Binder design against a DUF971 domain-containing protein

A tyrosine on a loop, just past a methionine and a glycine, marks this site on a DUF971 domain-containing protein from Paraburkholderia. A 69-residue minibinder faces it with a sheet of four strands. All structures and binding outcomes here are computed, and none has been measured.

Target sequence: MNTPLEVRNAPDALSLVWPSGETQRFAHADLRRACPCAACRSARLGGNTLEIAEAIRVREIAPMGYGVQLVFSDGHDRGIFPWRWFEQFDARR

Starting binder: DEEEEEEEFEELLRVAEEIYEAAKRLGFTVDAEVIEDNLVAFYIDLPDGSKMNMMLVDGNLYIRLRPRQ

This is the structural model for those sequences.
Amino acid sequence: MNTPLEVRNAPDALSLVWPSGETQRFAHADLRRACPCAACRSARLGGNTLEIAEAIRVREIAPMGYGVQLVFSDGHDRGIFPWRWFEQFDARR
Amino acid sequence: DEEEEEEEFEELLRVAEEIYEAAKRLGFTVDAEVIEDNLVAFYIDLPDGSKMNMMLVDGNLYIRLRPRQ
Repeated sequence: MNTPLEVRNAPDALSLVWPSGETQRFAHADLRRACPCAACRSARLGGNTLEIAEAIRVREIAPMGYGVQLVFSDGHDRGIFPWRWFEQFDARR
Repeated sequence: DEEEEEEEFEELLRVAEEIYEAAKRLGFTVDAEVIEDNLVAFYIDLPDGSKMNMMLVDGNLYIRLRPRQ
């Protein structure tokens, strides 16, 4: 399991740089829609489109060893994203 | 080893349940959920208004204390 060398919050996106040299960029709204918490996952599995404002921002980035906690501008603070989630996200597309 | 991974997941859930029940017995507001088959997240509200977030990942516990606003 790899941990990124850098996690940078830009006004419109979150950027990750990996030890391999690979970089990723995620729009803040995409991260909010993809949140792995139970409520967000349940909404997606039920076929509901999450109604997330495109103006949403990541307000807090808190690494926690195995992953990162993201707190969003809508008050959503259950965004615990394992580092593997970021690695697997592109592999699934 | 798939059999070993299933045993590890079951052990993860047992440990997570003990943590959850202990927090409840202490009077904390606690919620827990499985994020991945090796990760349980805890969301705990403390009496002083602060929050504690935890990740139980395999045999490791990662804790972040969030001061009250």

Each variant carries swaps in the binder and is compared with the baseline, the best design so far.

Is E33M+L39I predicted to help binding, hinder it, or neither? It hinders greatly. Binder Glu33 lies against target Cys37 and Ala38, hydrogen bonding to the latter's backbone, while binder Leu39 rests on target Tyr66 and Pro82. Methionine cannot supply that bond, but the variant has no reliable pose, and either swap could be responsible.

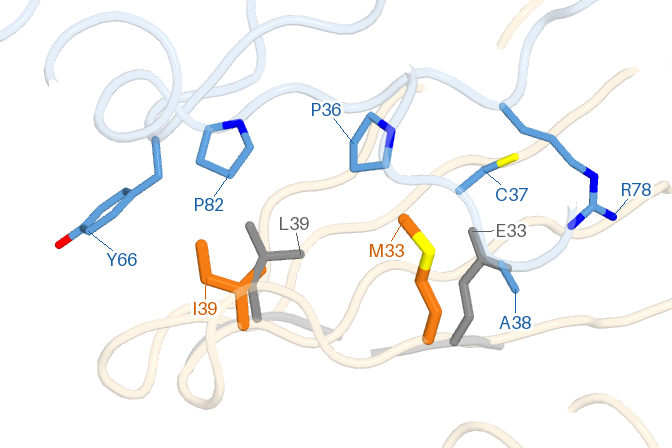
E33M+L39I near target Cys37, Ala38, Tyr66 and Pro82, with old side chains gray, new ones orange and target residues blue. Throughout, dashed lines are the polar contacts of just the one model drawn; only those that persist from model to model count as bonds in the text.

What is the predicted effect of L39Y+R66K? Decline. Tyrosine adds bulk beside target Tyr66, and lysine shortens the binder side chain that pairs with target Asp77. Crowding or a poorer salt bridge is plausible, though the pose is too uncertain to tell.

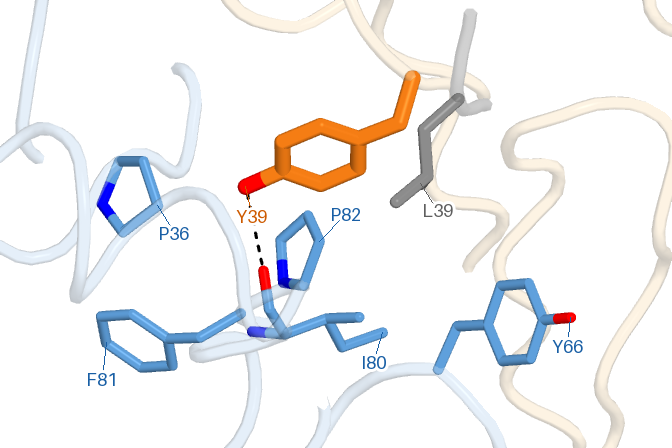
L39Y near target Tyr66, Ile80 and Pro82.

Would L39V+R64N be expected to raise or lower binding? Raise it, substantially. Binder Val39 touches target Tyr66 but not Pro82. Binder Asn64 keeps its contact with target Met64 and hydrogen bond to target Gln69, giving up target Ala62 and Glu60. Binder Arg66 now bridges both Glu60 and Asp77 and leans on target Val71, while binder Met55 reaches target Gly67. The smaller side chains may let their neighbors settle. Both swaps enter the baseline.

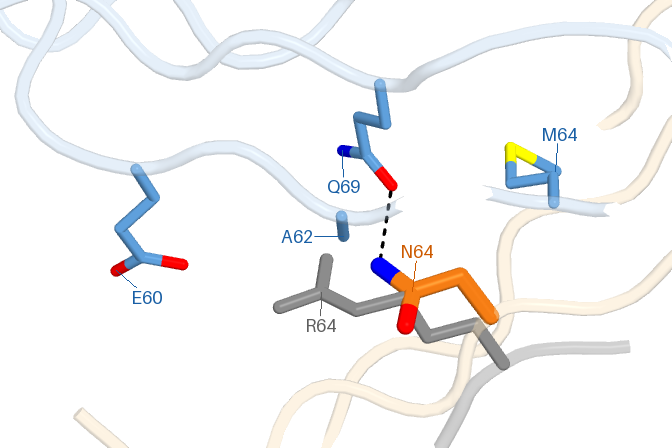
R64N near target Glu60, Ala62, Met64 and Gln69.

Does E36Q+R66M weaken predicted binding? Yes, sharply. Binder residue 36 trades target Pro82 for Trp85 and a hydrogen bond to Gln88. Binder Met66 touches target Gln69 and Asp77 but, being uncharged, forfeits arginine's salt bridges, which probably outweighs the new contacts.

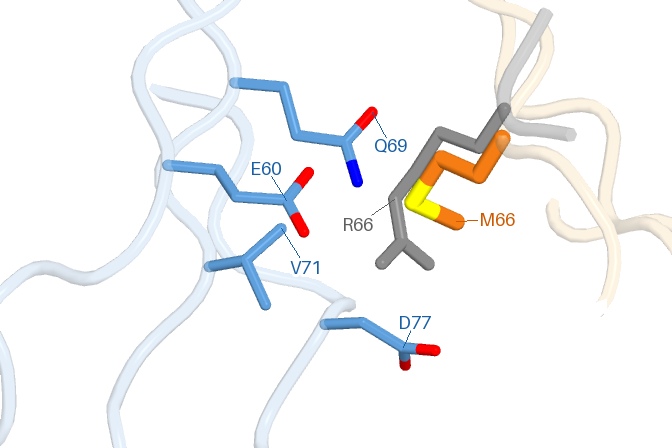
R66M near target Glu60, Gln69, Val71 and Asp77.

What is the computed verdict on M55Q+R66G? A major hindrance. Binder Met55 sits among target Met64, Tyr66, Gly67 and Ile80, a greasy setting for a polar amide. Glycine removes the salt bridges and may loosen the binder's fourth strand. No dependable pose emerges to separate these effects.

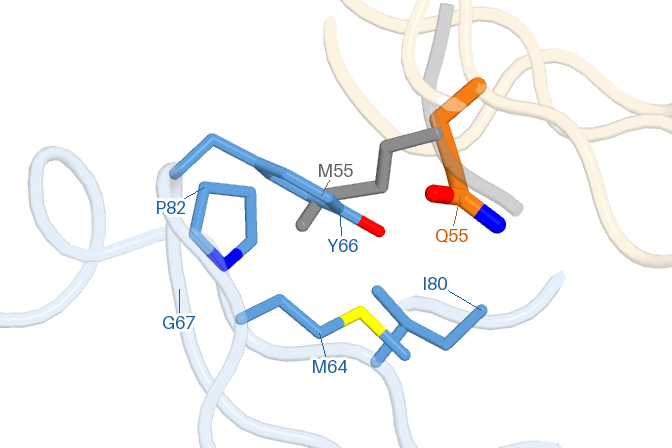
M55Q near target Met64, Tyr66, Gly67 and Ile80.

What change in binding is predicted for D45E+N53S? Essentially none. Binder residue 45 makes no lasting target contact either way. Binder Ser53 packs less than asparagine but keeps the hydrogen bond to target Gln69, which seems sufficient. Binder Val39 also slips off target Tyr66. The baseline stands.

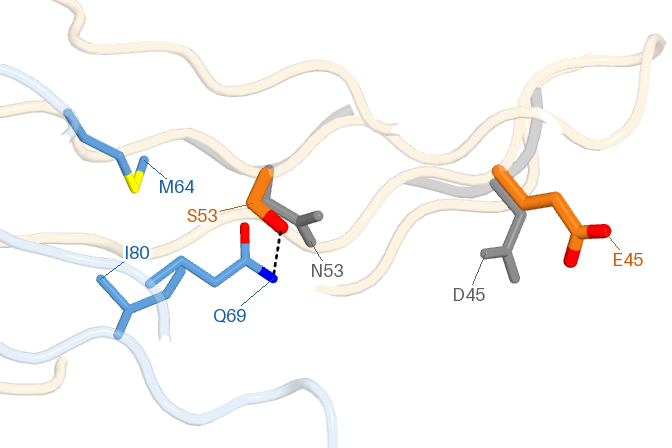
D45E+N53S, with target Met64, Gln69 and Ile80.

Should E33Q+N64Q raise or lower modelled binding? Lower it, by a lot. The first swap removes the charge from the binder's hydrogen bond to target Ala38, and the second lengthens the amide that meets target Gln69. Both look conservative, yet the variant finds no convincing pose, leaving the cause open.

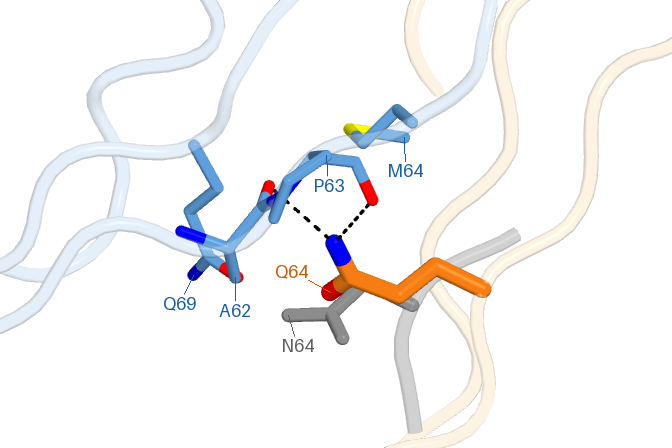
N64Q near target Ala62, Met64 and Gln69.

Is I35R+Q69K expected to weaken binding? Yes, severely. Binder Ile35 nestles against target Pro36, Ile80 and Pro82. Arginine leaves Pro82 and hydrogen bonds to the backbone of target Arg78 and Ile80, while binder Lys69 pairs with target Glu60. Binder Asn38 and Val39 lose target Tyr66. New polar contacts apparently cannot repay disturbed hydrophobic packing.

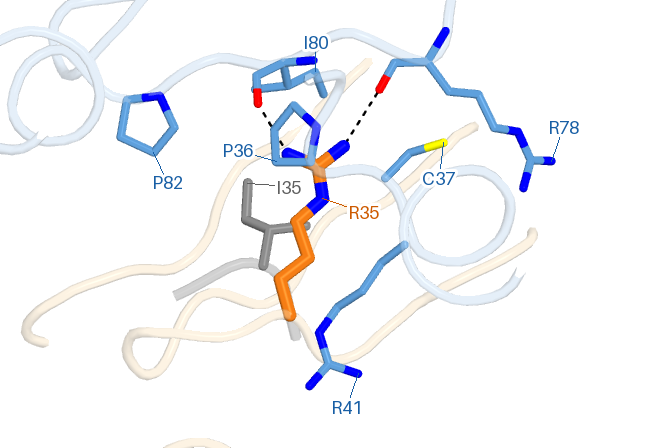
I35R near target Pro36, Arg78, Ile80 and Pro82.

Is D48S+N53S a predicted help, a hindrance, or neither? Neither, really. Binder residue 48 lies in a loop with no regular target contact, and serine again preserves the hydrogen bond to target Gln69. Neither swap is kept.

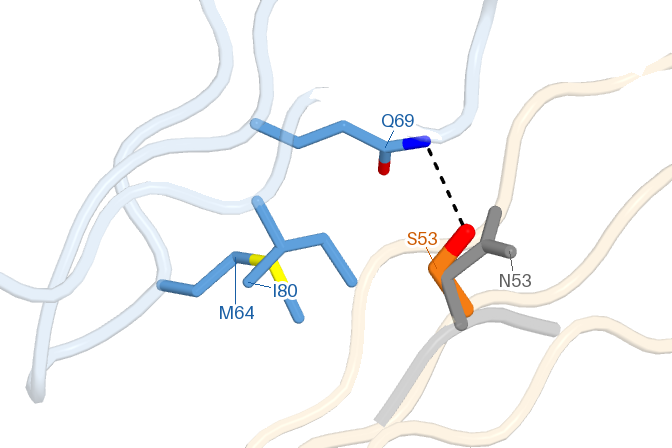
N53S near target Met64, Gln69 and Ile80.

Which word describes the modelled effect of E36M+N53S? Improvement. Binder Glu36 touches only target Pro82, whereas methionine also spreads over Arg84 and Trp85. Binder Asp37 gains a backbone hydrogen bond to Arg84, and binder Val39 shifts from target Tyr66 to Pro82, with binder Asn38 also releasing Tyr66. Since N53S has looked neutral, the flexible, nonpolar methionine is the likelier cause. Both swaps join the baseline.

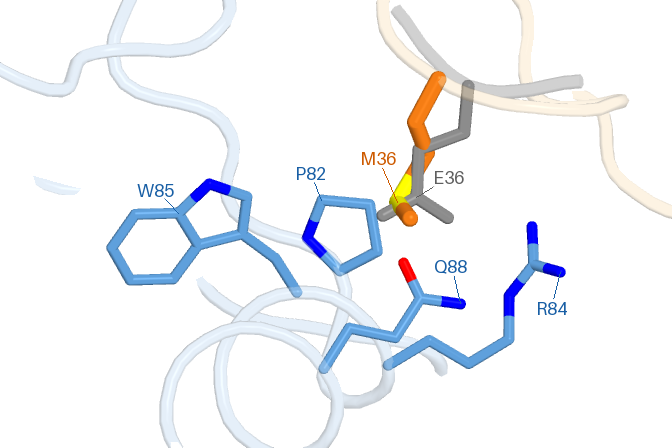
E36M near target Pro82, Arg84, Trp85 and Gln88.

Would M54K+R66F be predicted to raise or lower binding? Lower it, steeply. Binder Met54 only grazes target Met64 and Ile80, so a charge there might chiefly disturb the binder's fold. Phenylalanine cannot form salt bridges with target Glu60 and Asp77. Without a trustworthy pose, both explanations remain guesses.

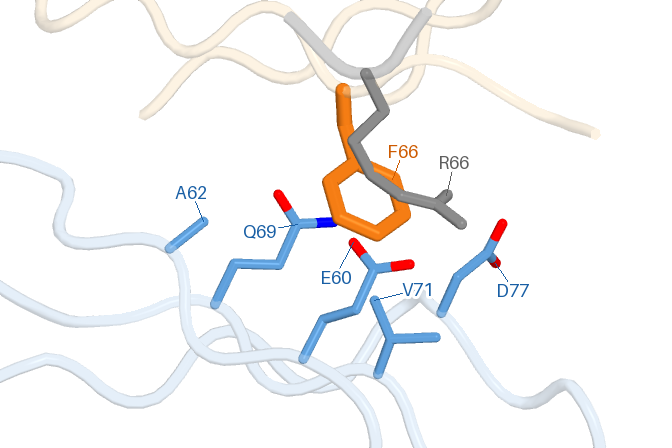
R66F near target Glu60, Val71 and Asp77.

Does R66S+Q69K weaken computed binding? Yes, it does. Binder Ser66 has no stable target contact, abandoning target Glu60, Val71 and Asp77. Binder Lys69 forms a salt bridge with Glu60, which glutamine hardly reaches, but this seems an incomplete substitute for the arginine.

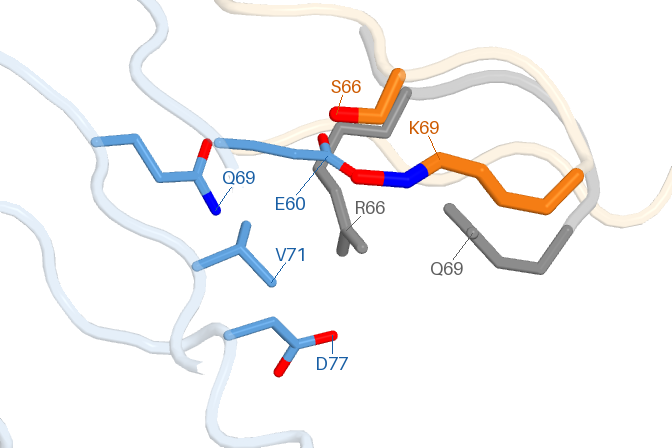
R66S+Q69K near target Glu60, Val71 and Asp77.

How does the prediction judge I35Y+M54H? A serious hindrance. Tyrosine may be too large for binder Ile35's place among target Pro36, Ile80 and Pro82, and histidine makes binder position 54 more polar. The pose is unreliable, so neither swap can be singled out.

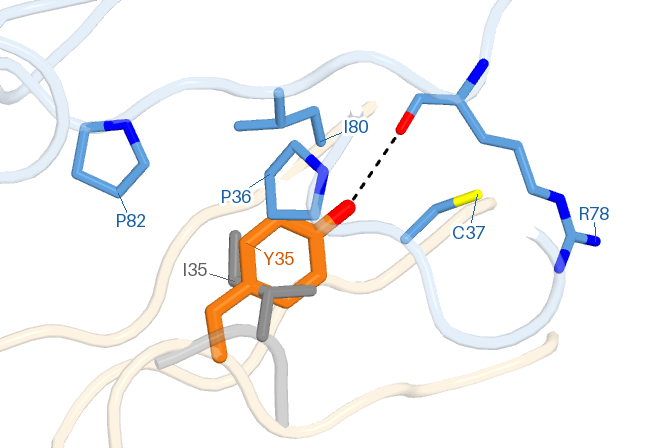
I35Y near target Pro36, Ile80 and Pro82.

What is expected of L12D+M52I? Improvement. Binder residue 12, in the first helix, and residue 52, in the third strand, have no consistent target contact before or after. The contacts do not explain this gain. Both swaps pass into the baseline.

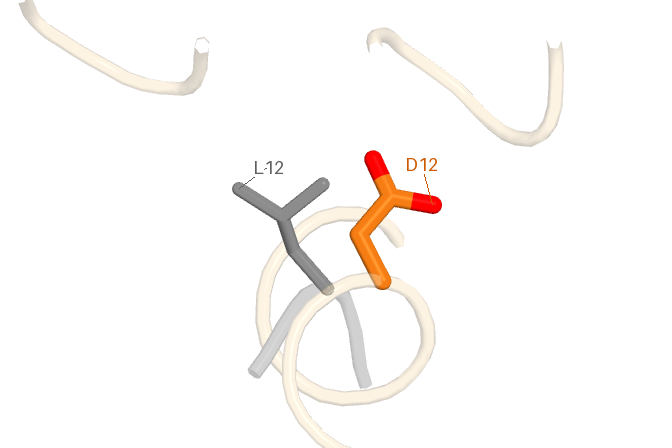
L12D, with no target residue close enough to draw.

Is D37P+D58E expected to raise or lower binding? Neither, as it stays about level. Binder Pro37 retains the hydrogen bond to target Arg84, presumably because it relies on the backbone. Binder loop residue 58 stays out of steady contact. The baseline is unchanged.

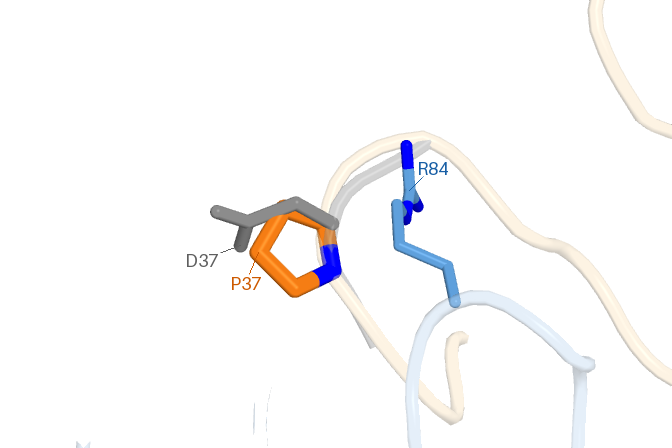
D37P beside target Arg84.

Does D31P+E33D weaken modelled binding? Yes, greatly. Proline removes binder Asp31's salt bridge to target Arg78 and suits a strand poorly, while aspartate at binder position 33 may fall short of target Ala38. No credible pose shows which matters more.

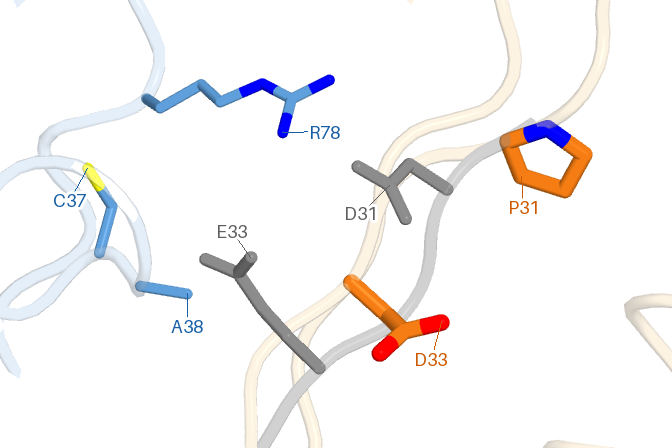
D31P+E33D laid onto the baseline's pose, near target Cys37, Ala38 and Arg78.

The best design overall carries L12D+E36M+L39V+M52I+N53S+R64N. It is predicted to bind far better than the start, with a confidently modelled interface.

Final binder: DEEEEEEEFEEDLRVAEEIYEAAKRLGFTVDAEVIMDNVVAFYIDLPDGSKISMMLVDGNLYINLRPRQ

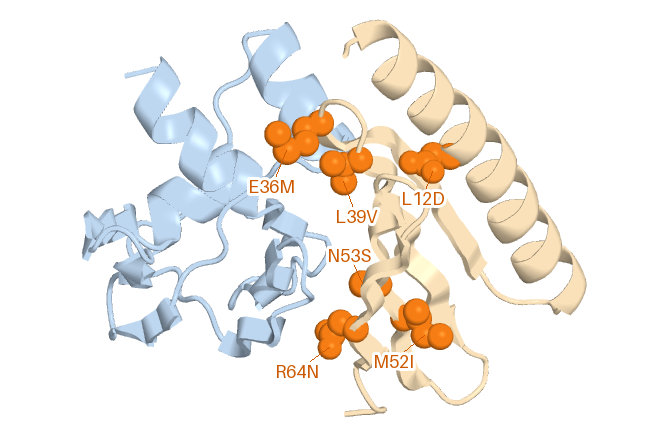
The final complex, with the target pale blue, the binder pale orange and side chains that differ from the start as orange spheres.

The predictions favor a hydrophobic center: binder Ile35 against target Pro36, Ile80 and Pro82, binder Met36 over target Trp85, a compact Val39, and binder Met55 beside target Met64 and Tyr66. Short polar side chains at binder positions 53 and 64 suit target Gln69. Around these, the models favor binder Arg66 between target Glu60 and Asp77, binder Glu33 at the backbone of target Ala38, and binder Asp31 paired with target Arg78.

The predictions argue against replacing binder Arg66 or Glu33, putting bulky or charged residues at 35, or making 54 or 55 polar. Because the swaps come in pairs, these cautions are inferences, firmest for Arg66, where every replacement accompanies a predicted loss.